Engineer: The target is an iron-sulfur cluster biosynthesis family protein from Scopulibacillus.

Its sequence: MDIKFTNKAKEIIKGKLKENTASGFLKLIYDTVGCGCVNDGVIHLAYVSEIEPDDIRVDTNEWPVYIQAQFEIYYNEEMTIDYLDKYQCFQLKSPNQIMNPRMKWVKS

The starting minibinder: SRLQRMLNAILKTYLDVAENYKGAKNGGKKKAPISYAELEKMADDDDEDDDDAKLSPHARNLKAKYKKGKRKYKELKAAAAQ

Predicted starting complex, target first:
Amino acid sequence: MDIKFTNKAKEIIKGKLKENTASGFLKLIYDTVGCGCVNDGVIHLAYVSEIEPDDIRVDTNEWPVYIQAQFEIYYNEEMTIDYLDKYQCFQLKSPNQIMNPRMKWVKS
Amino acid sequence: SRLQRMLNAILKTYLDVAENYKGAKNGGKKKAPISYAELEKMADDDDEDDDDAKLSPHARNLKAKYKKGKRKYKELKAAAAQ
Repeated sequence: MDIKFTNKAKEIIKGKLKENTASGFLKLIYDTVGCGCVNDGVIHLAYVSEIEPDDIRVDTNEWPVYIQAQFEIYYNEEMTIDYLDKYQCFQLKSPNQIMNPRMKWVKS
Repeated sequence: SRLQRMLNAILKTYLDVAENYKGAKNGGKKKAPISYAELEKMADDDDEDDDDAKLSPHARNLKAKYKKGKRKYKELKAAAAQ
């Protein structure tokens, strides 16, 4: 699995990390609460104080990103985390699809 | 147990991608239902891959996730049995 940040995404995340004084981790969270179906879950980019023992660490071109092992199946082998100024949100994409066109930043 | 909790979670995601792949492979826009008994049989079969040229881009993406789910489920099932 390969994850990369765009330069714009790096810039925005650096700003958000300056707003947080606690150490933490970047994690992609697959959230099913709002849809009632596992396949219809929404991916969030989160800054969390703790990771779970089964979380998968993915090295990137900047910060490590963690993912939930049970939801690894829903991610593609190549992904890019971008930030789109016109929507003021992140985007998760792969070479053949946009996985989440408006990915929220959340604090755990 | 933590291993059993993980196995249950992976089983749910494996079922979900299998149903979506079966529906998409048949040209449908909805999942095709699969029982857990059918899913277990599919996990034990070493099925030949369908011809990718006959699959839409969406169906090919689901095929890749289905194969990953099958592999992960089998790995965890074997670990839980030992």

Analyst: All structures and outcomes here are computed predictions of the interface, not measurements.

Engineer: What's the binding verdict on the binder mutations Pro33Lys and Asn61Asp?

Analyst: Favorable: stronger predicted binding. In helix 3, Asn61 hydrogen-bonds to the target's Gln97, whereas Asp61 bonds to its Asn76, whose amide can donate to a carboxylate. Binder position 33 lies in a loop and makes no lasting target contact either way. The new bond may explain the gain, but neither mutation is tested alone. This design becomes the parent.

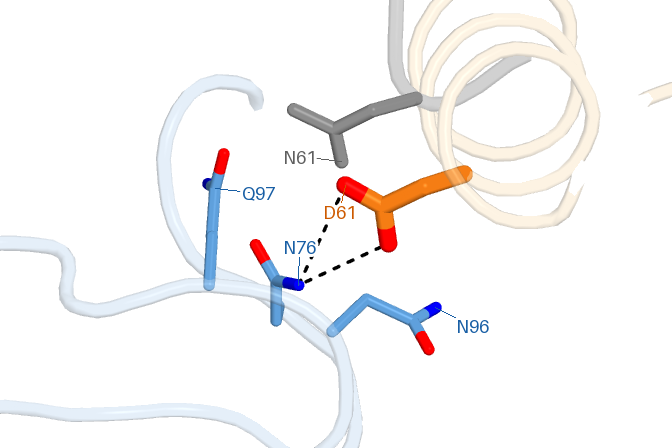
Asn61Asp, with the old side chain gray, the new one orange, and target residues Asn76, Asn96 and Gln97 blue. Throughout, dashed lines are the polar contacts of just the one model drawn; the description keeps to bonds found in a majority of the models.

Engineer: Can you tell me whether Lys12Glu with Asp16Lys damages the interface?

Analyst: Yes, predicted binding suffers. In helix 1, Lys12 only grazes the target's Val38, but Asp16 rests against its Asn39 and Tyr74 and hydrogen-bonds to that tyrosine. The variant has no reliable bound pose. Lysine cannot accept a hydrogen bond as aspartate does, which may contribute. The parent stays.

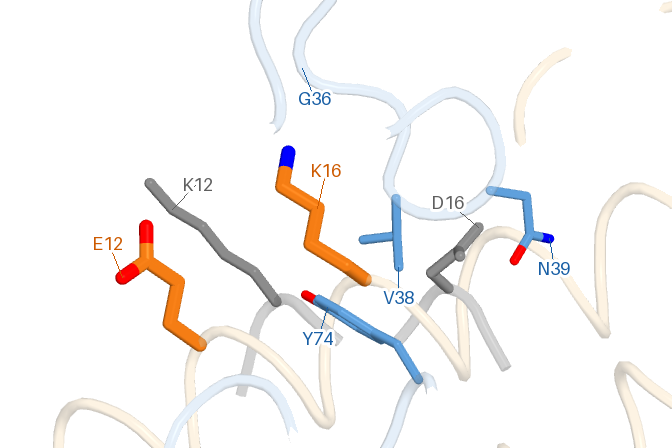
Lys12Glu and Asp16Lys near target residues Val38, Asn39 and Tyr74.

Engineer: Is Asp16Ser with Val17Met an upgrade or a downgrade?

Analyst: A large predicted downgrade, so neither is kept. Val17 sits against the target's Ile73 and Tyr74, beside the bond from binder Asp16. Serine may be too short for that bond, or methionine too long for the space, but the variant's placement is too uncertain to tell.

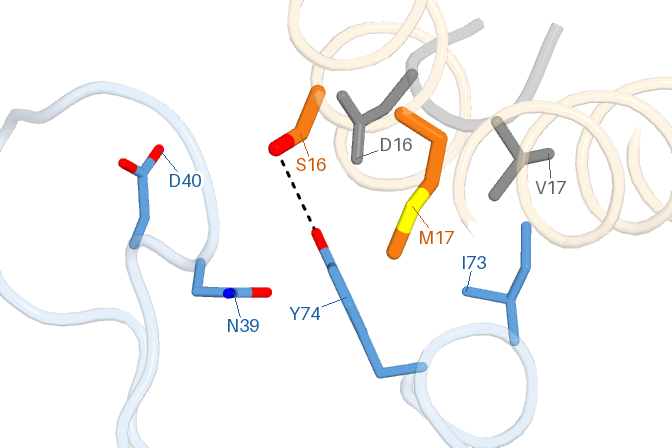
Asp16Ser and Val17Met beside target residues Asn39, Ile73 and Tyr74.

Engineer: Before I put Thr13Trp with Val17Trp on the order sheet, does the pair hurt binding?

Analyst: Yes, predicted binding suffers badly, and the parent stands. Thr13 and Val17, a turn apart in helix 1, together cover the target's Phe71, Ile73 and Tyr74. With tryptophans, no dependable pose emerges. The patch is hydrophobic, but such large rings probably crowd it.

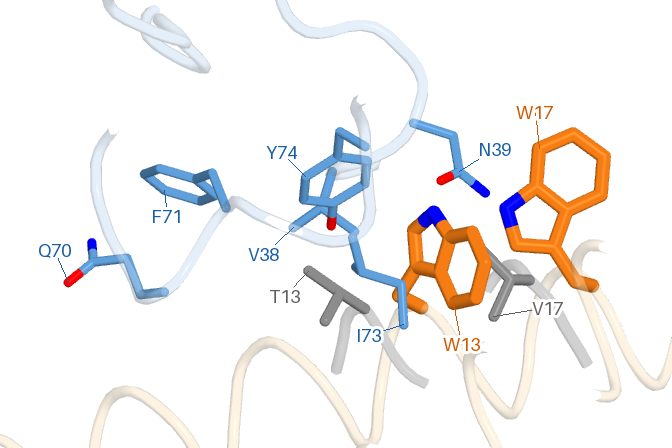
Thr13Trp and Val17Trp with target residues Phe71, Ile73 and Tyr74.

Engineer: What's the verdict on Thr13Pro?

Analyst: Favorable: much stronger predicted binding. Threonine touches the target's Phe71 and Tyr74, and proline also reaches its Ile73. Elsewhere, binder His58 gains a hydrogen bond to target Gln97, binder Lys65 settles against target Asn76, and binder Lys68 forms a salt bridge with target Glu72. Binder Ile10 leaves target Gln70 and Ile73. Proline often strains a helix, but its compact, nonpolar ring seems to suit this patch. This is the new parent.

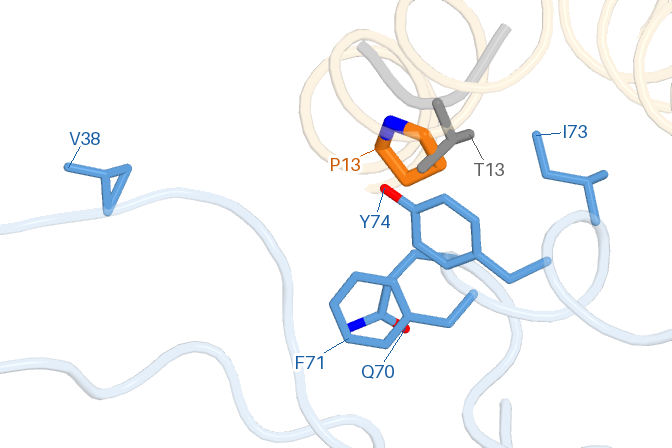
Thr13Pro among target residues Phe71, Ile73 and Tyr74.

Engineer: Would Ala9Asn with His58Tyr damage the interface?

Analyst: Yes, binding is expected to suffer greatly, so both are dropped. In helix 1, Ala9 touches target Gln70, and asparagine adds target Ala69. In helix 3, position 58 switches its hydrogen bond from target Gln97 to Asn39. Meanwhile binder Arg2 and Met6 lose target Asp54, and binder Pro13 loses target Phe71. The binder appears to shift, giving up more than it gains.

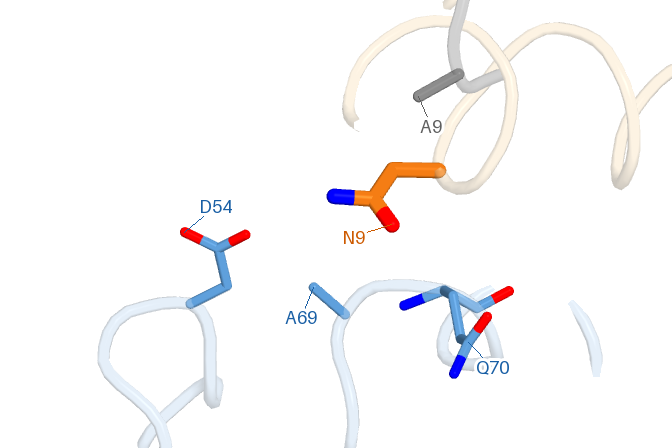
Ala9Asn near target Asp54, Ala69 and Gln70, with the old binder laid onto the new pose.

Engineer: For binding, is Lys65His an upgrade or a downgrade?

Analyst: A steep predicted downgrade. From helix 3, Lys65 lies along the target's Tyr74 and Asn76, hydrogen-bonding to the tyrosine's backbone and to the asparagine. The variant cannot be placed with confidence. Histidine, shorter and mostly uncharged, probably cannot reproduce those bonds. Lysine stays.

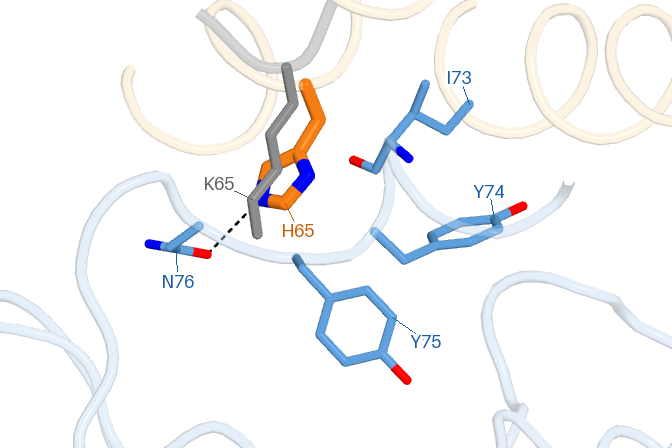
Lys65His beside target residues Tyr74, Tyr75 and Asn76.

Engineer: Before I order Pro13Gln with Pro57Glu, do they hurt binding?

Analyst: Yes, predicted binding falls sharply, and both prolines stay. Gln13 keeps the target's Phe71 and Tyr74 and bonds to the backbone of its Gln70, but loses its Ile73. In helix 3, Pro57 leans on target Asn96, which glutamate hardly reaches, and binder His58 loses its bond to target Gln97. Poorer packing at either site could outweigh the added hydrogen bonding.

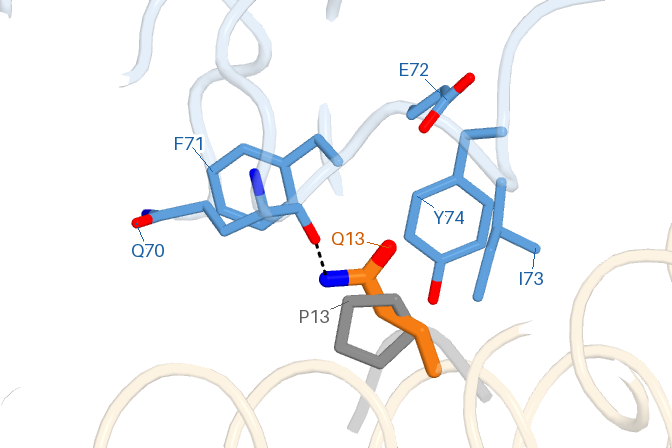
Pro13Gln with target residues Gln70, Phe71, Ile73 and Tyr74.

Engineer: What's the binding verdict on Leu11Lys with Val17Ala?

Analyst: Favorable: binding is predicted to strengthen. Position 11, in helix 1, has no persistent target contact before or after. Val17 meets the target's Ile73 and Tyr74, while alanine merely brushes Ile73. Binder Ile10 regains target Gln70, and binder Lys68 loses target Ile73. These contacts don't readily explain the gain, and neither mutation can be credited alone. Both enter the parent.

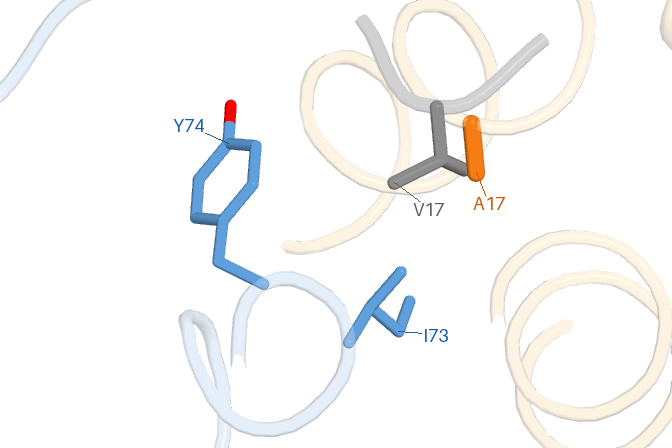
Val17Ala next to target residues Ile73 and Tyr74.

Engineer: Can you tell me whether Met6Glu with Ile10Asn harms the interface?

Analyst: Yes, modelled binding suffers severely, so the parent is unchanged. In helix 1, Met6 spans the target's Asp54, Ala69 and Gln70, and binder Ile10 also meets that glutamine. No trustworthy pose results for the variant. Both mutations remove nonpolar surface, and glutamate may also repel target Asp54.

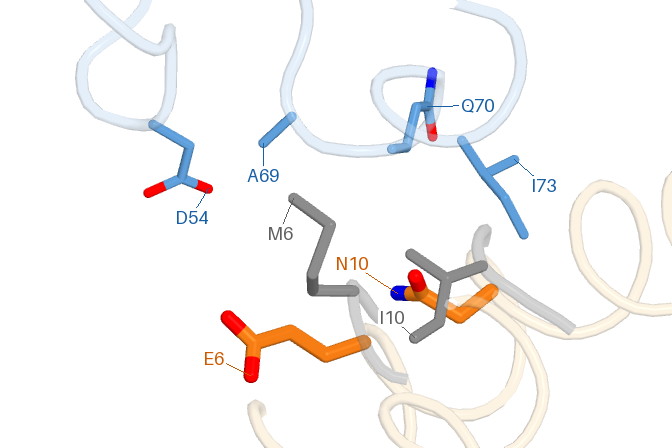
Met6Glu and Ile10Asn near target residues Asp54, Ala69 and Gln70.

Engineer: Is Pro13Ile with Asp16Tyr a step up or down?

Analyst: A long step down in the predictions, and neither is kept. In this parent, Pro13 nestles against the target's Ile73 and Tyr74, and binder Asp16 bonds to that tyrosine. The variant's pose is unresolved. Both replacements are bulkier, so either might disturb the fit.

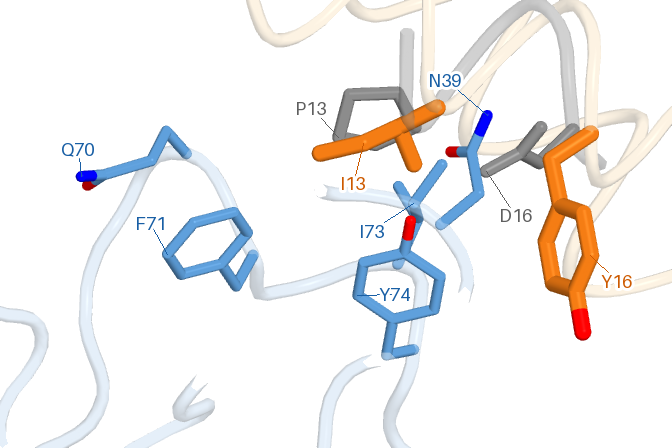
Pro13Ile and Asp16Tyr with target residues Asn39, Ile73 and Tyr74.

Engineer: Before Arg2Lys goes on the order sheet, does it hurt binding?

Analyst: No, it's predicted to be essentially neutral. At the start of helix 1, either residue forms a salt bridge with target Asp54, suggesting that the positive charge is what counts. Binder Ala9 loses target Gln70 at no evident net cost. The parent keeps arginine.

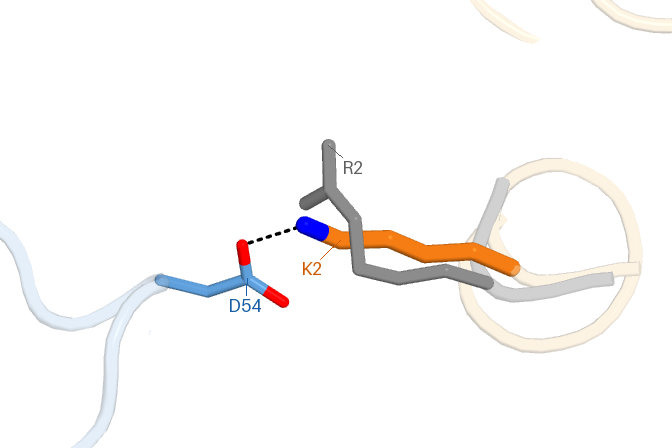
Arg2Lys beside target residue Asp54.

Engineer: What's the verdict on Asn20Thr with Lys68Leu?

Analyst: Unfavorable: much weaker predicted binding. In helix 1, Asn20 skims target Asn39, and threonine makes no stable contact. In helix 3, Lys68 forms salt bridges with the target's Glu72 and Glu77, whereas leucine just rests against its Glu72 and Ile73. Binder Lys65 also loses its packing against target Tyr74. Removing a positive charge beside these acids is a plausible cause, though not isolated. The parent stays.

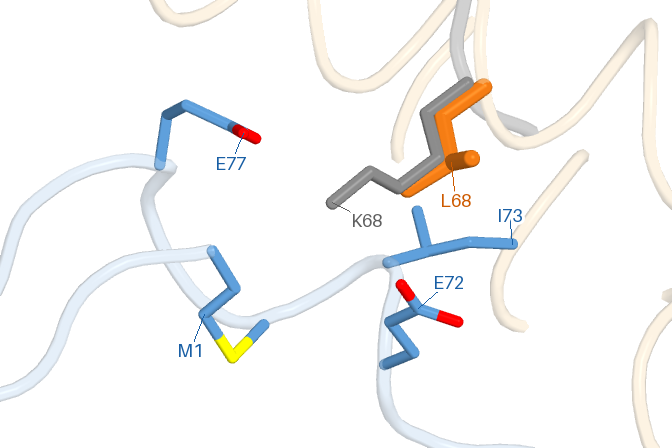
Lys68Leu among target residues Glu72, Ile73 and Glu77.

Engineer: Would Asp16His with Lys72Arg damage the interface?

Analyst: Yes, binding is expected to weaken, so neither carries forward. His16 retains aspartate's contacts with target Tyr74 and adds a bond to the backbone of target Asn39. In helix 3, Arg72 keeps lysine's salt bridge to target Glu72 but not its packing, and binder Lys68 loses its bridge to that glutamate. Those losses may outweigh the extra bond.

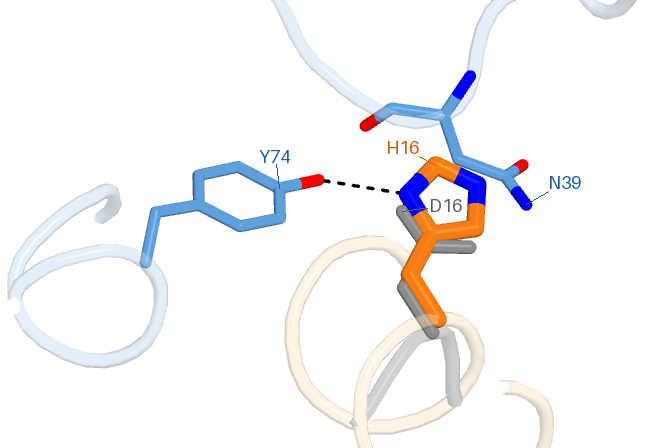
Asp16His with target residues Asn39 and Tyr74.

Engineer: Is Lys65Glu with Lys72Glu an upgrade or a downgrade?

Analyst: A major predicted downgrade, and the lysines remain. Lys65 donates a hydrogen bond to the target's Tyr74 backbone, which glutamate cannot do, and binder Lys72 pairs with target Glu72. The variant finds no convincing pose, plausibly because its new negative charges face an acidic surface.

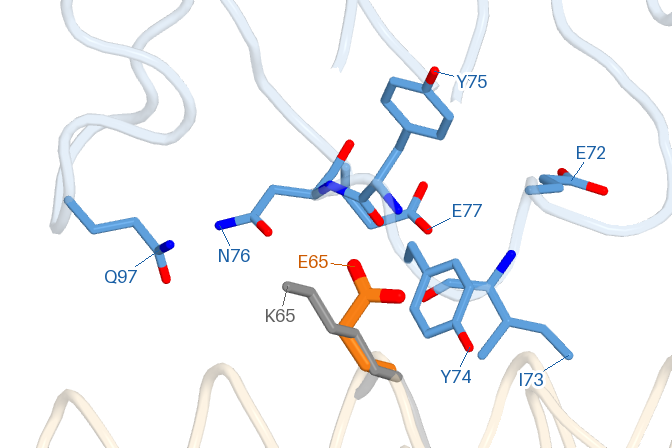
Lys65Glu near target Tyr74, Asn76 and Glu77, with the variant laid onto the parent's pose.

Engineer: Before I order Lys65Tyr, does it hurt binding?

Analyst: Yes, computed binding suffers heavily, so the parent holds. Lysine bonds to the target's Tyr74 backbone and Asn76, while tyrosine leaves the binder without a reliable placement. As with histidine, a rigid ring seems a poor substitute for a flexible chain with a charged tip.

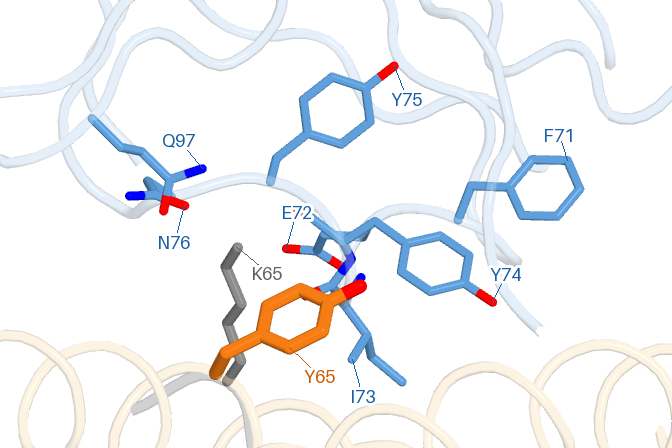
Lys65Tyr near target Tyr74 and Asn76, with the variant laid onto the parent's pose.

Engineer: What's the binding verdict on Arg2Tyr with Asp16Leu?

Analyst: Unfavorable: far weaker predicted binding, so both are dropped. Tyr2 touches target Asp54 without arginine's salt bridge, which binder Arg5 takes over. Leu16 meets target Asn39 but loses aspartate's bond to target Tyr74. Binder Pro13 moves from target Ile73 and Tyr74 to Gln70, though its backbone now bonds to that tyrosine. Helix 1 seems to slide away from the hydrophobic patch.

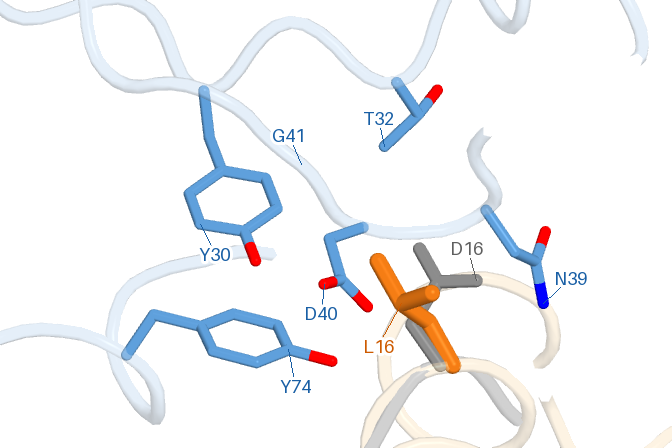
Asp16Leu near target Asn39, Asp40 and Tyr74, with the old binder laid onto the new pose.

Engineer: Can you tell me whether Asp16Glu with Asn20Arg damages the interface?

Analyst: Yes, predicted binding suffers greatly, and the parent stays. Asp16 bonds to target Tyr74, and binder Asn20 lightly touches target Asn39, but the variant's contacts are uncertain. Glutamate preserves the charge, so its extra length may matter, or arginine may be responsible.

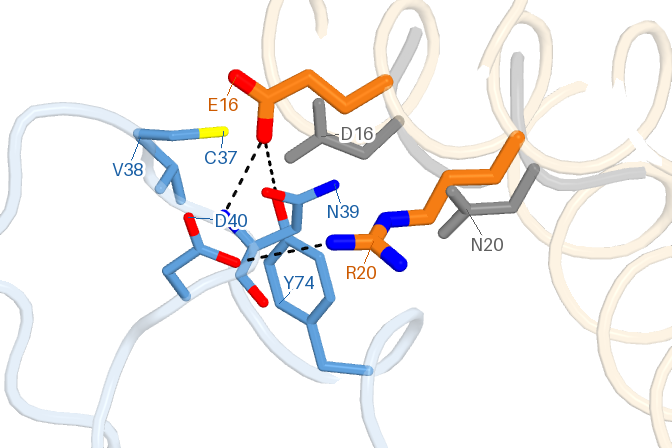
Asp16Glu and Asn20Arg with target residues Asn39, Asp40 and Tyr74.

Engineer: Which design is best overall?

Analyst: The one carrying Leu11Lys, Thr13Pro, Val17Ala, Pro33Lys and Asn61Asp. It has a confidently modelled interface and is predicted to bind far better than the start.

Its sequence: SRLQRMLNAIKKPYLDAAENYKGAKNGGKKKAKISYAELEKMADDDDEDDDDAKLSPHARDLKAKYKKGKRKYKELKAAAAQ

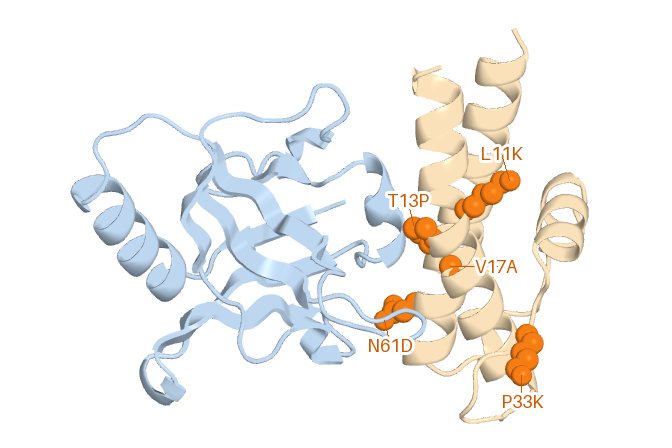
The final complex, with the target pale blue, the binder pale orange, and side chains that differ from the start as orange spheres.

Engineer: So what does this target want from a binder?

Analyst: On helix 1, the predictions favor compact side chains facing the target's Ile73 and Tyr74. Proline at 13 is the only gain traced to a single mutation, and alanine is accommodated at 17. They also favor keeping binder Asp16 bonded to target Tyr74: every design replacing it fares worse, though each carries a second mutation. Nonpolar Met6, Ala9 and Ile10 on the binder cover target Gln70, and either arginine or lysine at 2 pairs with target Asp54.

On helix 3, they favor lysines: at 65 for the target's Tyr74 backbone and Asn76, at 68 for its Glu72 and Glu77, and at 72 for its Glu72. Binder Asp61 adds a hydrogen bond, to target Asn96 in the best design.

The predictions argue most directly against histidine or tyrosine at binder position 65. Paired mutations also warn against bulk at 13 and 17, polar replacements at 6 and 10, and removing or reversing the positive charges opposite the target's glutamates.